Student: The target is an anti-sigma factor antagonist from a Chloroflexota bacterium, possibly just one domain of it: MELNIREYKRANVVRVTGRVDASVAPKFEEALQQQVEGGHAHLILEMDGTDYISSAGVRALISAQKALKAKGGAVLLAQPSSRVKEVLDIAGLDALFQTFADTEAALGSV

The starting design is a 65-residue minibinder: SPRFRRLRAEWVRAVQRGDDDEATERLMDKVLNYAVRVVDRREAGGEGGEEEEEEEEEEEEEEEQ

Backbone model:
Amino acid sequence: MELNIREYKRANVVRVTGRVDASVAPKFEEALQQQVEGGHAHLILEMDGTDYISSAGVRALISAQKALKAKGGAVLLAQPSSRVKEVLDIAGLDALFQTFADTEAALGSV
Amino acid sequence: SPRFRRLRAEWVRAVQRGDDDEATERLMDKVLNYAVRVVDRREAGGEGGEEEEEEEEEEEEEEEQ
């Protein structure tokens, strides 16, 4: 798992590459929480390169979403991989996370 | 999967009630674990993925002490 973090004027963008499996899920969660504790209420996740996500990885998304909603923001998914989309759909979470065709579209929404 | 639909519906209802207890979190874990297993099976070439449910539910969390 590789994480690349970029700060924009209205959001932080985290690119999530590789596998968010159970072994790295704690680091994934910590990285998301660090962005939540930052100054922006919106967090954009670029997940076109996310090849796998564990249930613990999805929990980290839900936790971040809950915290950002309390600030009037949200987690936004840019180009979620088919794997990520399918897991969220089966879990009934497709309405919880707004998805975008790319990062520019997600940035334009905030 | 009738069992999964029941678990997912129960979780959604718990969230709608505003429940934020350990039972609700365990229910969320079961739903998420199932969803990941379904996708794992589809990628391994399973016929429907969502039809065959695997159960760890009766051995691990059956008794809380």

Where do the two meet?

Tutor: All structures here are computed, and every gain or loss in binding is a prediction that no measurement has confirmed. The target offers a hydrophobic patch of V58, I62, V87, I90, A91 and L93, bordered by S54, S55 and the charged R59, K66, R83 and E86. The binder lays its second helix across this surface, while its first helix reaches I90, A91 and L93.

Student: The first trial is N33->D in the binder's second helix, where the asparagine hydrogen-bonds to the target's S55. What happens?

Tutor: Predicted binding is about the same, so the start remains the running best. Aspartate keeps that bond, probably because either side chain can accept one from a serine. Elsewhere, the binder's L32 gains a backbone hydrogen bond to S55, and its E25 loses a salt bridge to the target's R59.

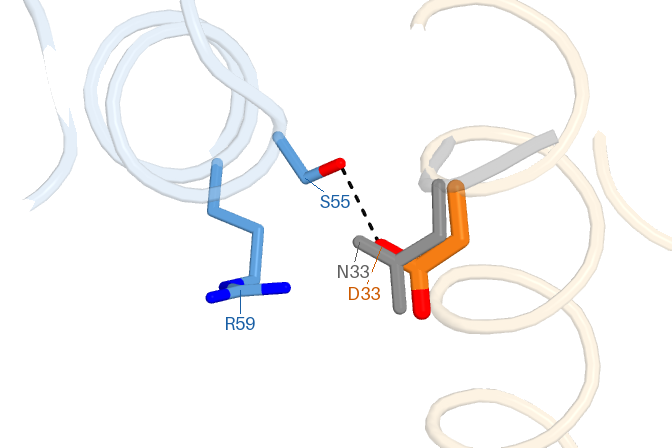
N33->D near the target's S55 and R59, with the old side chain in gray, the new one in orange and target residues in blue. These views use one predicted model apiece and draw its polar contacts as dashes; only those that persist from model to model count as bonds in the text.

Student: Farther along that helix, E43 lies against the target's R83 and forms a salt bridge with it. How does E43->D fare?

Tutor: It comes out level in the prediction and is not kept. The shorter aspartate gives up the packing but retains the bridge, which suggests the extra reach adds little.

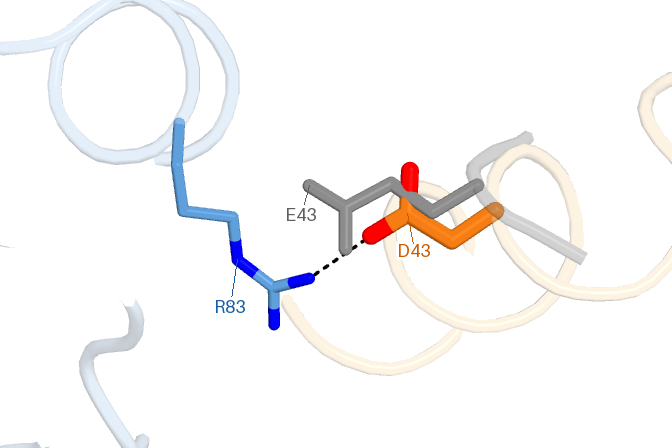
E43->D beside the target's R83.

Student: And R42->K next door? The arginine pairs with the target's E86.

Tutor: The prediction hardly moves, and arginine stays. Lysine forms the same salt bridge and also rests against E86, so either positive side chain seems to serve.

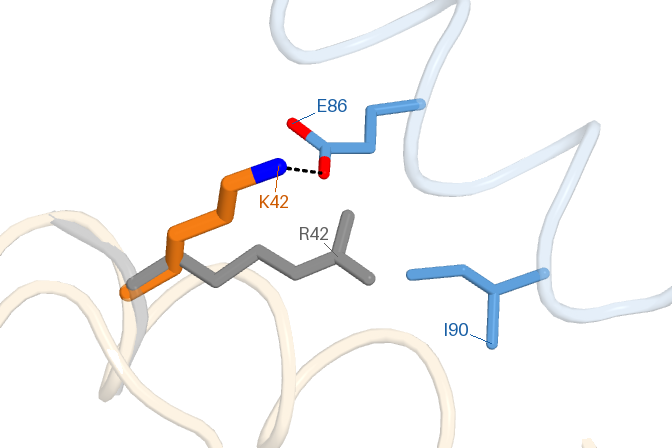
R42->K with the target's E86 and I90.

Student: The binder's V36, also in the second helix, sits against the target's S54 and S55. What does V36->A do?

Tutor: It gives a poorer predicted binder and is dropped. Alanine leaves both serines and only grazes the target's R83, while the binder's L32 loses its contact with R59. Valine's two methyl groups probably fill a space that alanine leaves open.

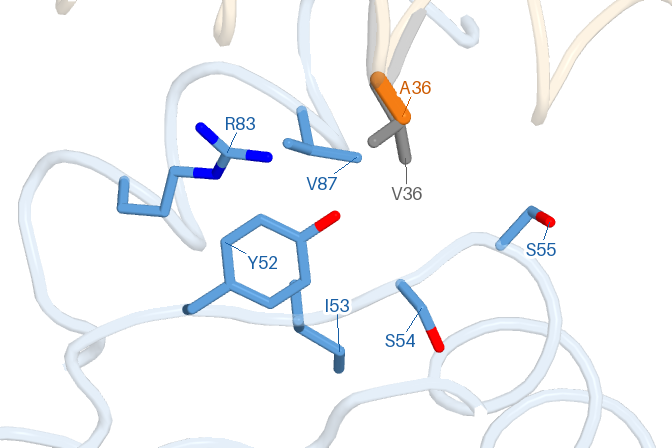
V36->A amid the target's Y52, I53, S54, S55, R83 and V87.

Student: In the first helix, V15 has no steady contact with the target. What about V15->L?

Tutor: That swap is predicted to boost binding, and it becomes the running best. Leucine reaches just far enough to brush the target's I62, L93 and L96, and the binder's L32 and N33 gain backbone hydrogen bonds to S55. The new hydrophobic contacts are light, so some of the benefit may come from a better seating of the whole binder.

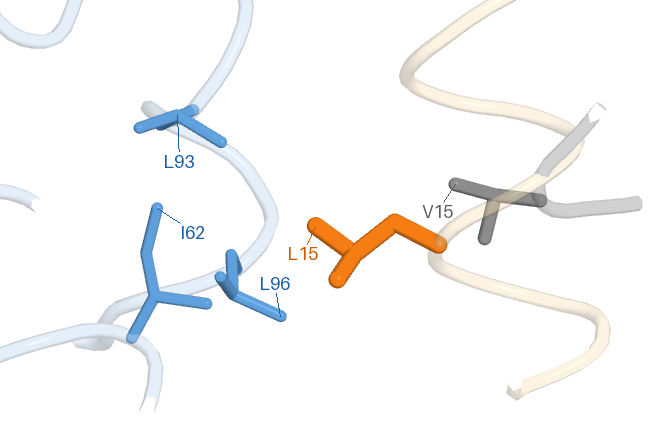
V15->L facing the target's I62, L93 and L96.

Student: On that design, V36->A comes with E64->V. V36 now rests on the target's S54, and E64, in the binder's third helix, makes no lasting contact.

Tutor: The pair comes out far behind in the prediction, and neither is kept. A36 only skims the target's R83 and V87, and V64 stays clear of the target. Both backbone hydrogen bonds to S55 disappear, as does one from the binder's D40 to the target's Y52. The earlier trial makes V36->A a likely contributor, but E64->V may share in the larger drop.

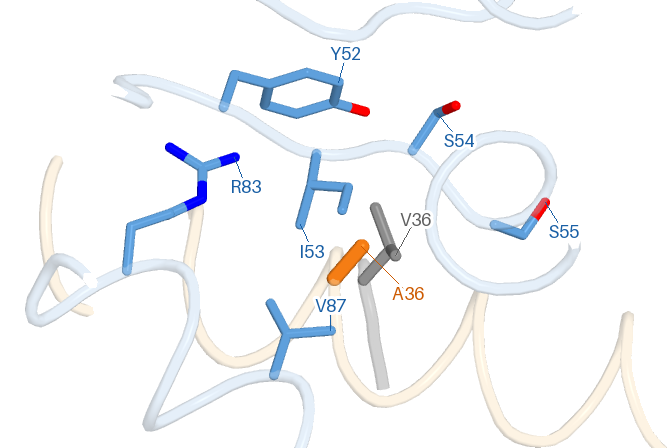
V36->A with the target's Y52, I53, S54, S55, R83 and V87.

Student: Next come F4->L and D40->A together. F4, in the first helix, lies on the target's I90. D40, in the second, packs against Y52, hydrogen-bonds to it and forms a salt bridge with R83.

Tutor: This is a much poorer predicted binder, so the running best stands. L4 has no steady contact, and A40 scarcely reaches R83. The binder's V36 picks up Y52, but L32 loses its backbone bond to S55. Losing the aromatic cover on I90 or the polar links at position 40 could explain the result, and this trial cannot separate them.

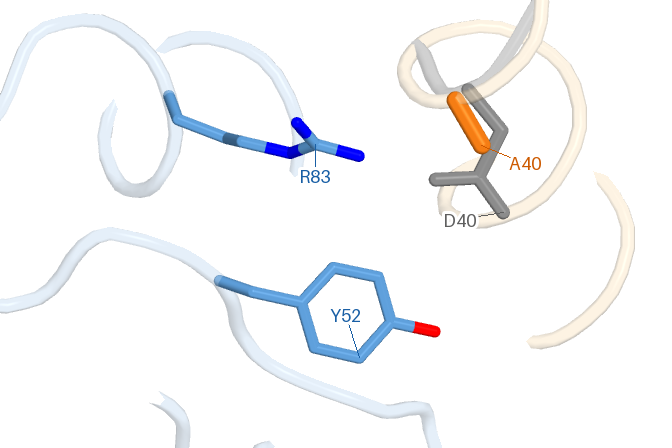
D40->A near the target's Y52 and R83.

Student: What of N33->D with L15 in place? The asparagine now has both a side-chain and a backbone hydrogen bond to the target's S55.

Tutor: Predicted binding is essentially unchanged, and N33 stays. Aspartate keeps the side-chain bond without the backbone one, a difference that apparently counts for little.

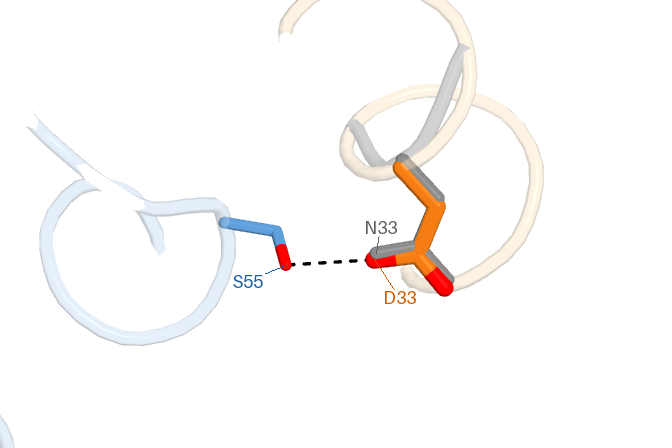
N33->D next to the target's S55.

Student: G18 is in the loop after the binder's first helix, with no regular target contact. How does G18->K do?

Tutor: It ties with the running best in the prediction and is set aside. The lysine finds no partner either. The binder's W11 gains a hydrogen bond to the backbone of the target's A91, and V12 settles on G92, with no evident benefit.

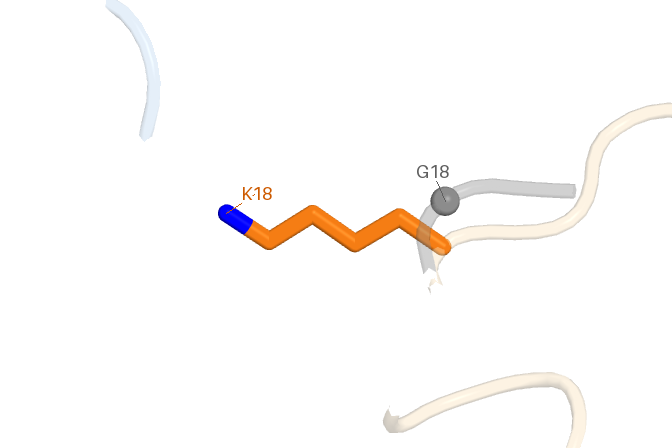
G18->K, with no target residue close enough to be drawn.

Student: Now W11->F and V39->A. In the first helix, the tryptophan lies against the target's I62 and L93. In the second, the valine contacts R83, E86 and V87.

Tutor: Together they come out ahead in the prediction, so both join L15 in the running best. F11 keeps L93 but leaves I62, and A39 keeps R83 and E86 but leaves V87. Meanwhile the binder's V12 meets G92, M28 meets I62, and D20 forms a salt bridge with K66. Smaller side chains may let the helices settle more snugly, though neither swap can be credited alone.

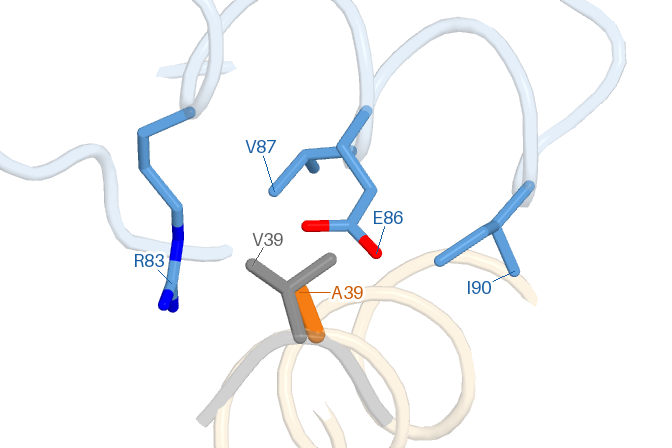
V39->A beside the target's R83, E86, V87 and I90.

Student: R8, in the first helix, hydrogen-bonds to the backbone of the target's I90 and lies along A91 and G92. What does R8->H give?

Tutor: It is predicted to diminish binding sharply, and arginine stays. Histidine bonds to the backbone of A91 instead and keeps G92, while the binder's V12 loses G92. Backbone carbonyls at the end of a helix are good partners for a long, positive hydrogen-bond donor. The shorter, mostly neutral histidine probably cannot fill that role as well.

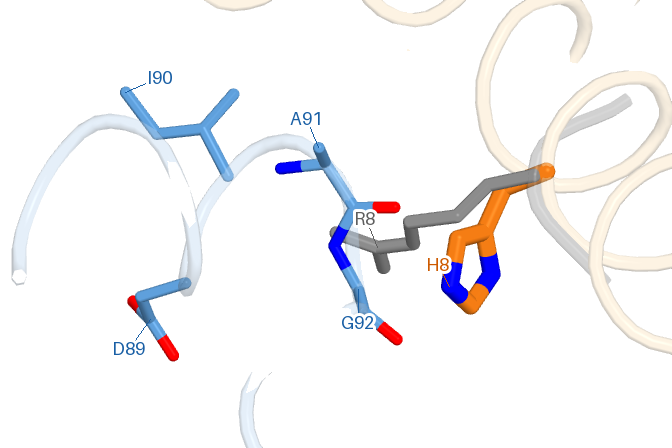
R8->H with the target's D89, I90, A91 and G92.

Student: E25, early in the second helix, now makes only glancing contact with the target's R59. What about E25->Q?

Tutor: There is no real change in predicted binding, and it is not adopted. Glutamine brushes R59 just as lightly, so the charge here seems to contribute little.

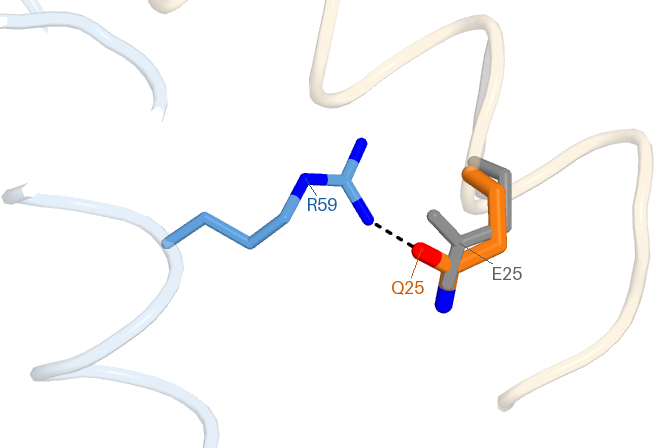
E25->Q near the target's R59.

Student: N33->D returns, now alongside F11 and A39. The asparagine still has both hydrogen bonds to the target's S55.

Tutor: Once more the prediction is level, and N33 remains. Aspartate keeps both bonds this time. Across three backgrounds, the position appears to accept an amide or an acid equally well.

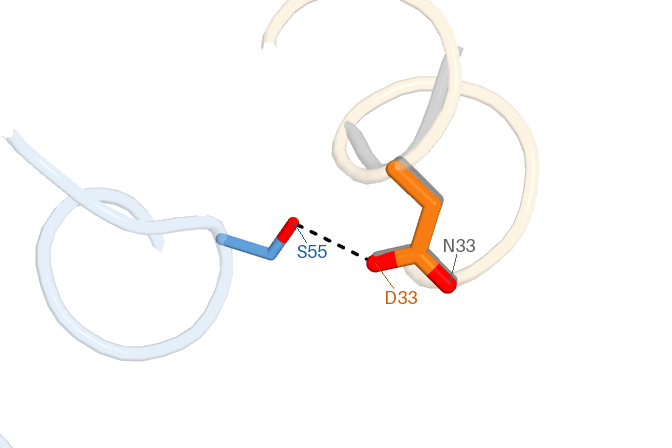
N33->D alongside the target's S55.

Student: F4 in the first helix and Y34 in the second both rest on the target's I90. What happens with F4->Y and Y34->F together?

Tutor: Predicted binding stays about where it is, so neither carries forward. Y4 still lies on I90 and adds a hydrogen bond to its backbone, while F34 only grazes it. The two effects might cancel, or both might be small.

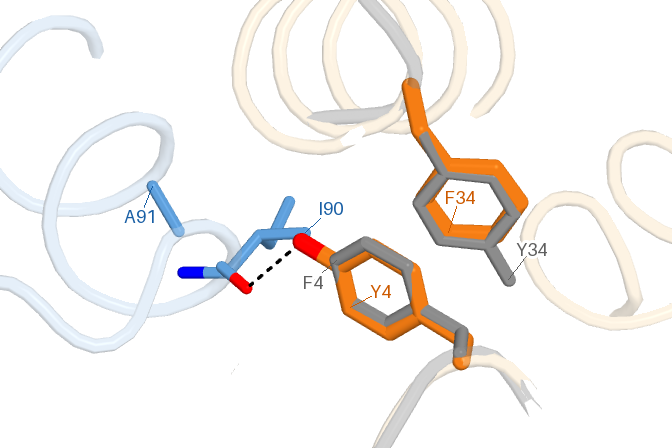
F4->Y and Y34->F around the target's I90 and A91.

Student: D29, in the second helix, forms a salt bridge with the target's R59. How does D29->S compare?

Tutor: It is neither a better nor a poorer predicted binder, and D29 stays. Serine hydrogen-bonds to R59, which suggests a neutral polar partner is enough for that arginine.

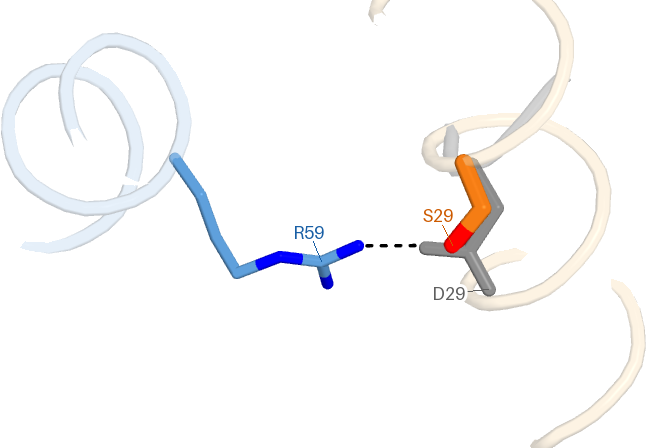
D29->S facing the target's R59.

Student: The binder's own E59, in its third helix, has no steady target contact. And E59->Q?

Tutor: The prediction is much the same, and the swap is left behind. Glutamine makes no lasting contact either, as might be expected away from the interface.

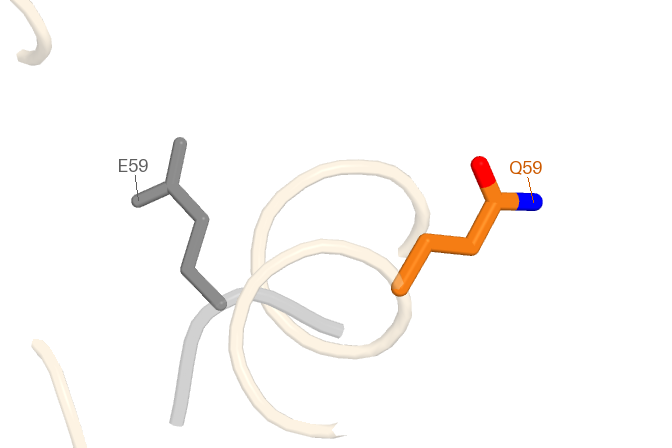
E59->Q, with the old binder laid onto the new pose and no target residue close enough to be drawn.

Student: What about Y34->F by itself, starting from the tyrosine that lies on the target's I90?

Tutor: It draws level in the prediction and is not kept. Phenylalanine has no steady contact with the target, so Y34's contact with I90 looks dispensable. That also suggests F4->Y makes little difference in the paired trial.

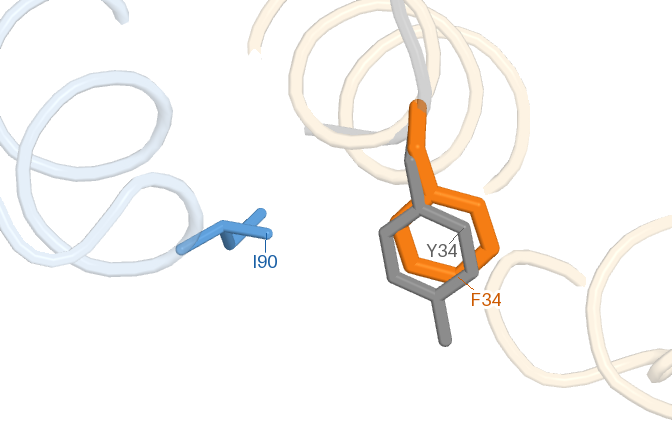
Y34->F near the target's I90.

Student: L32, in the middle of the second helix, packs against the target's S55, V58 and R59 and has a backbone hydrogen bond to S55. What does L32->D do?

Tutor: It comes out behind in the prediction, so leucine stays. Aspartate still meets S55 and V58 but loses R59, forming no salt bridge with it. The backbone bonds from positions 32 and 33 to S55 vanish, although the binder's V36 gains contact with that serine. The likely cost is putting a charge against hydrophobic V58, where it gives up water without gaining a partner.

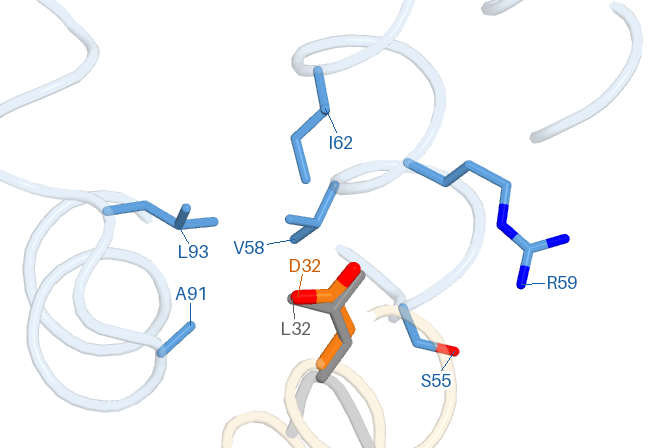
L32->D among the target's S55, V58, R59, I62, A91 and L93.

Student: D20, in the loop between the first two helices, pairs with the target's K66. How does D20->N fare?

Tutor: Predicted binding barely shifts, and the running best is unchanged. Asparagine has no steady target contact, so the salt bridge is lost at little apparent cost, perhaps because water competes for charges at the rim.

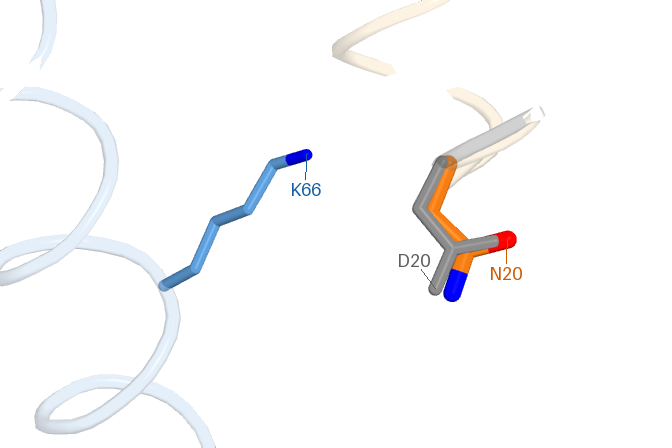
D20->N near the target's K66.

Student: Which design is best overall?

Tutor: The one carrying V15->L, W11->F and V39->A. It is a far better predicted binder than the start, and its modelled interface is a confident one. Its sequence is: SPRFRRLRAEFVRALQRGDDDEATERLMDKVLNYAVRVADRREAGGEGGEEEEEEEEEEEEEEEQ

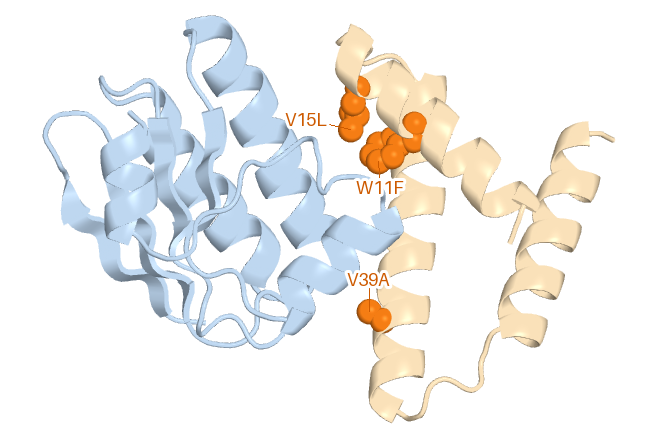
The whole final complex, with the target in pale blue, the binder in pale orange and the side chains that differ from the start as orange spheres.

Student: So what does this target want from a binder?

Tutor: The predictions favor well-fitted hydrophobic side chains in the middle of the site: leucine at binder position 32 against the target's V58, valine at 36 against S54, and leucine at 15 reaching I62. They favor arginine at 8, bonded to the backbone of I90. More bulk is not always preferred, since phenylalanine at 11 and alanine at 39 come out ahead as a pair. An aromatic ring at 4 and aspartate at 40 are worth keeping, although the evidence comes from replacing them together.

The polar rim is more forgiving in the predictions. Position 33 takes asparagine or aspartate, 42 takes arginine or lysine, 43 takes either acid, and the charges at 20, 25 and 29 can each give way to a neutral polar residue. The swaps to avoid are histidine at 8, aspartate at 32, alanine at 36, and leucine at 4 combined with alanine at 40.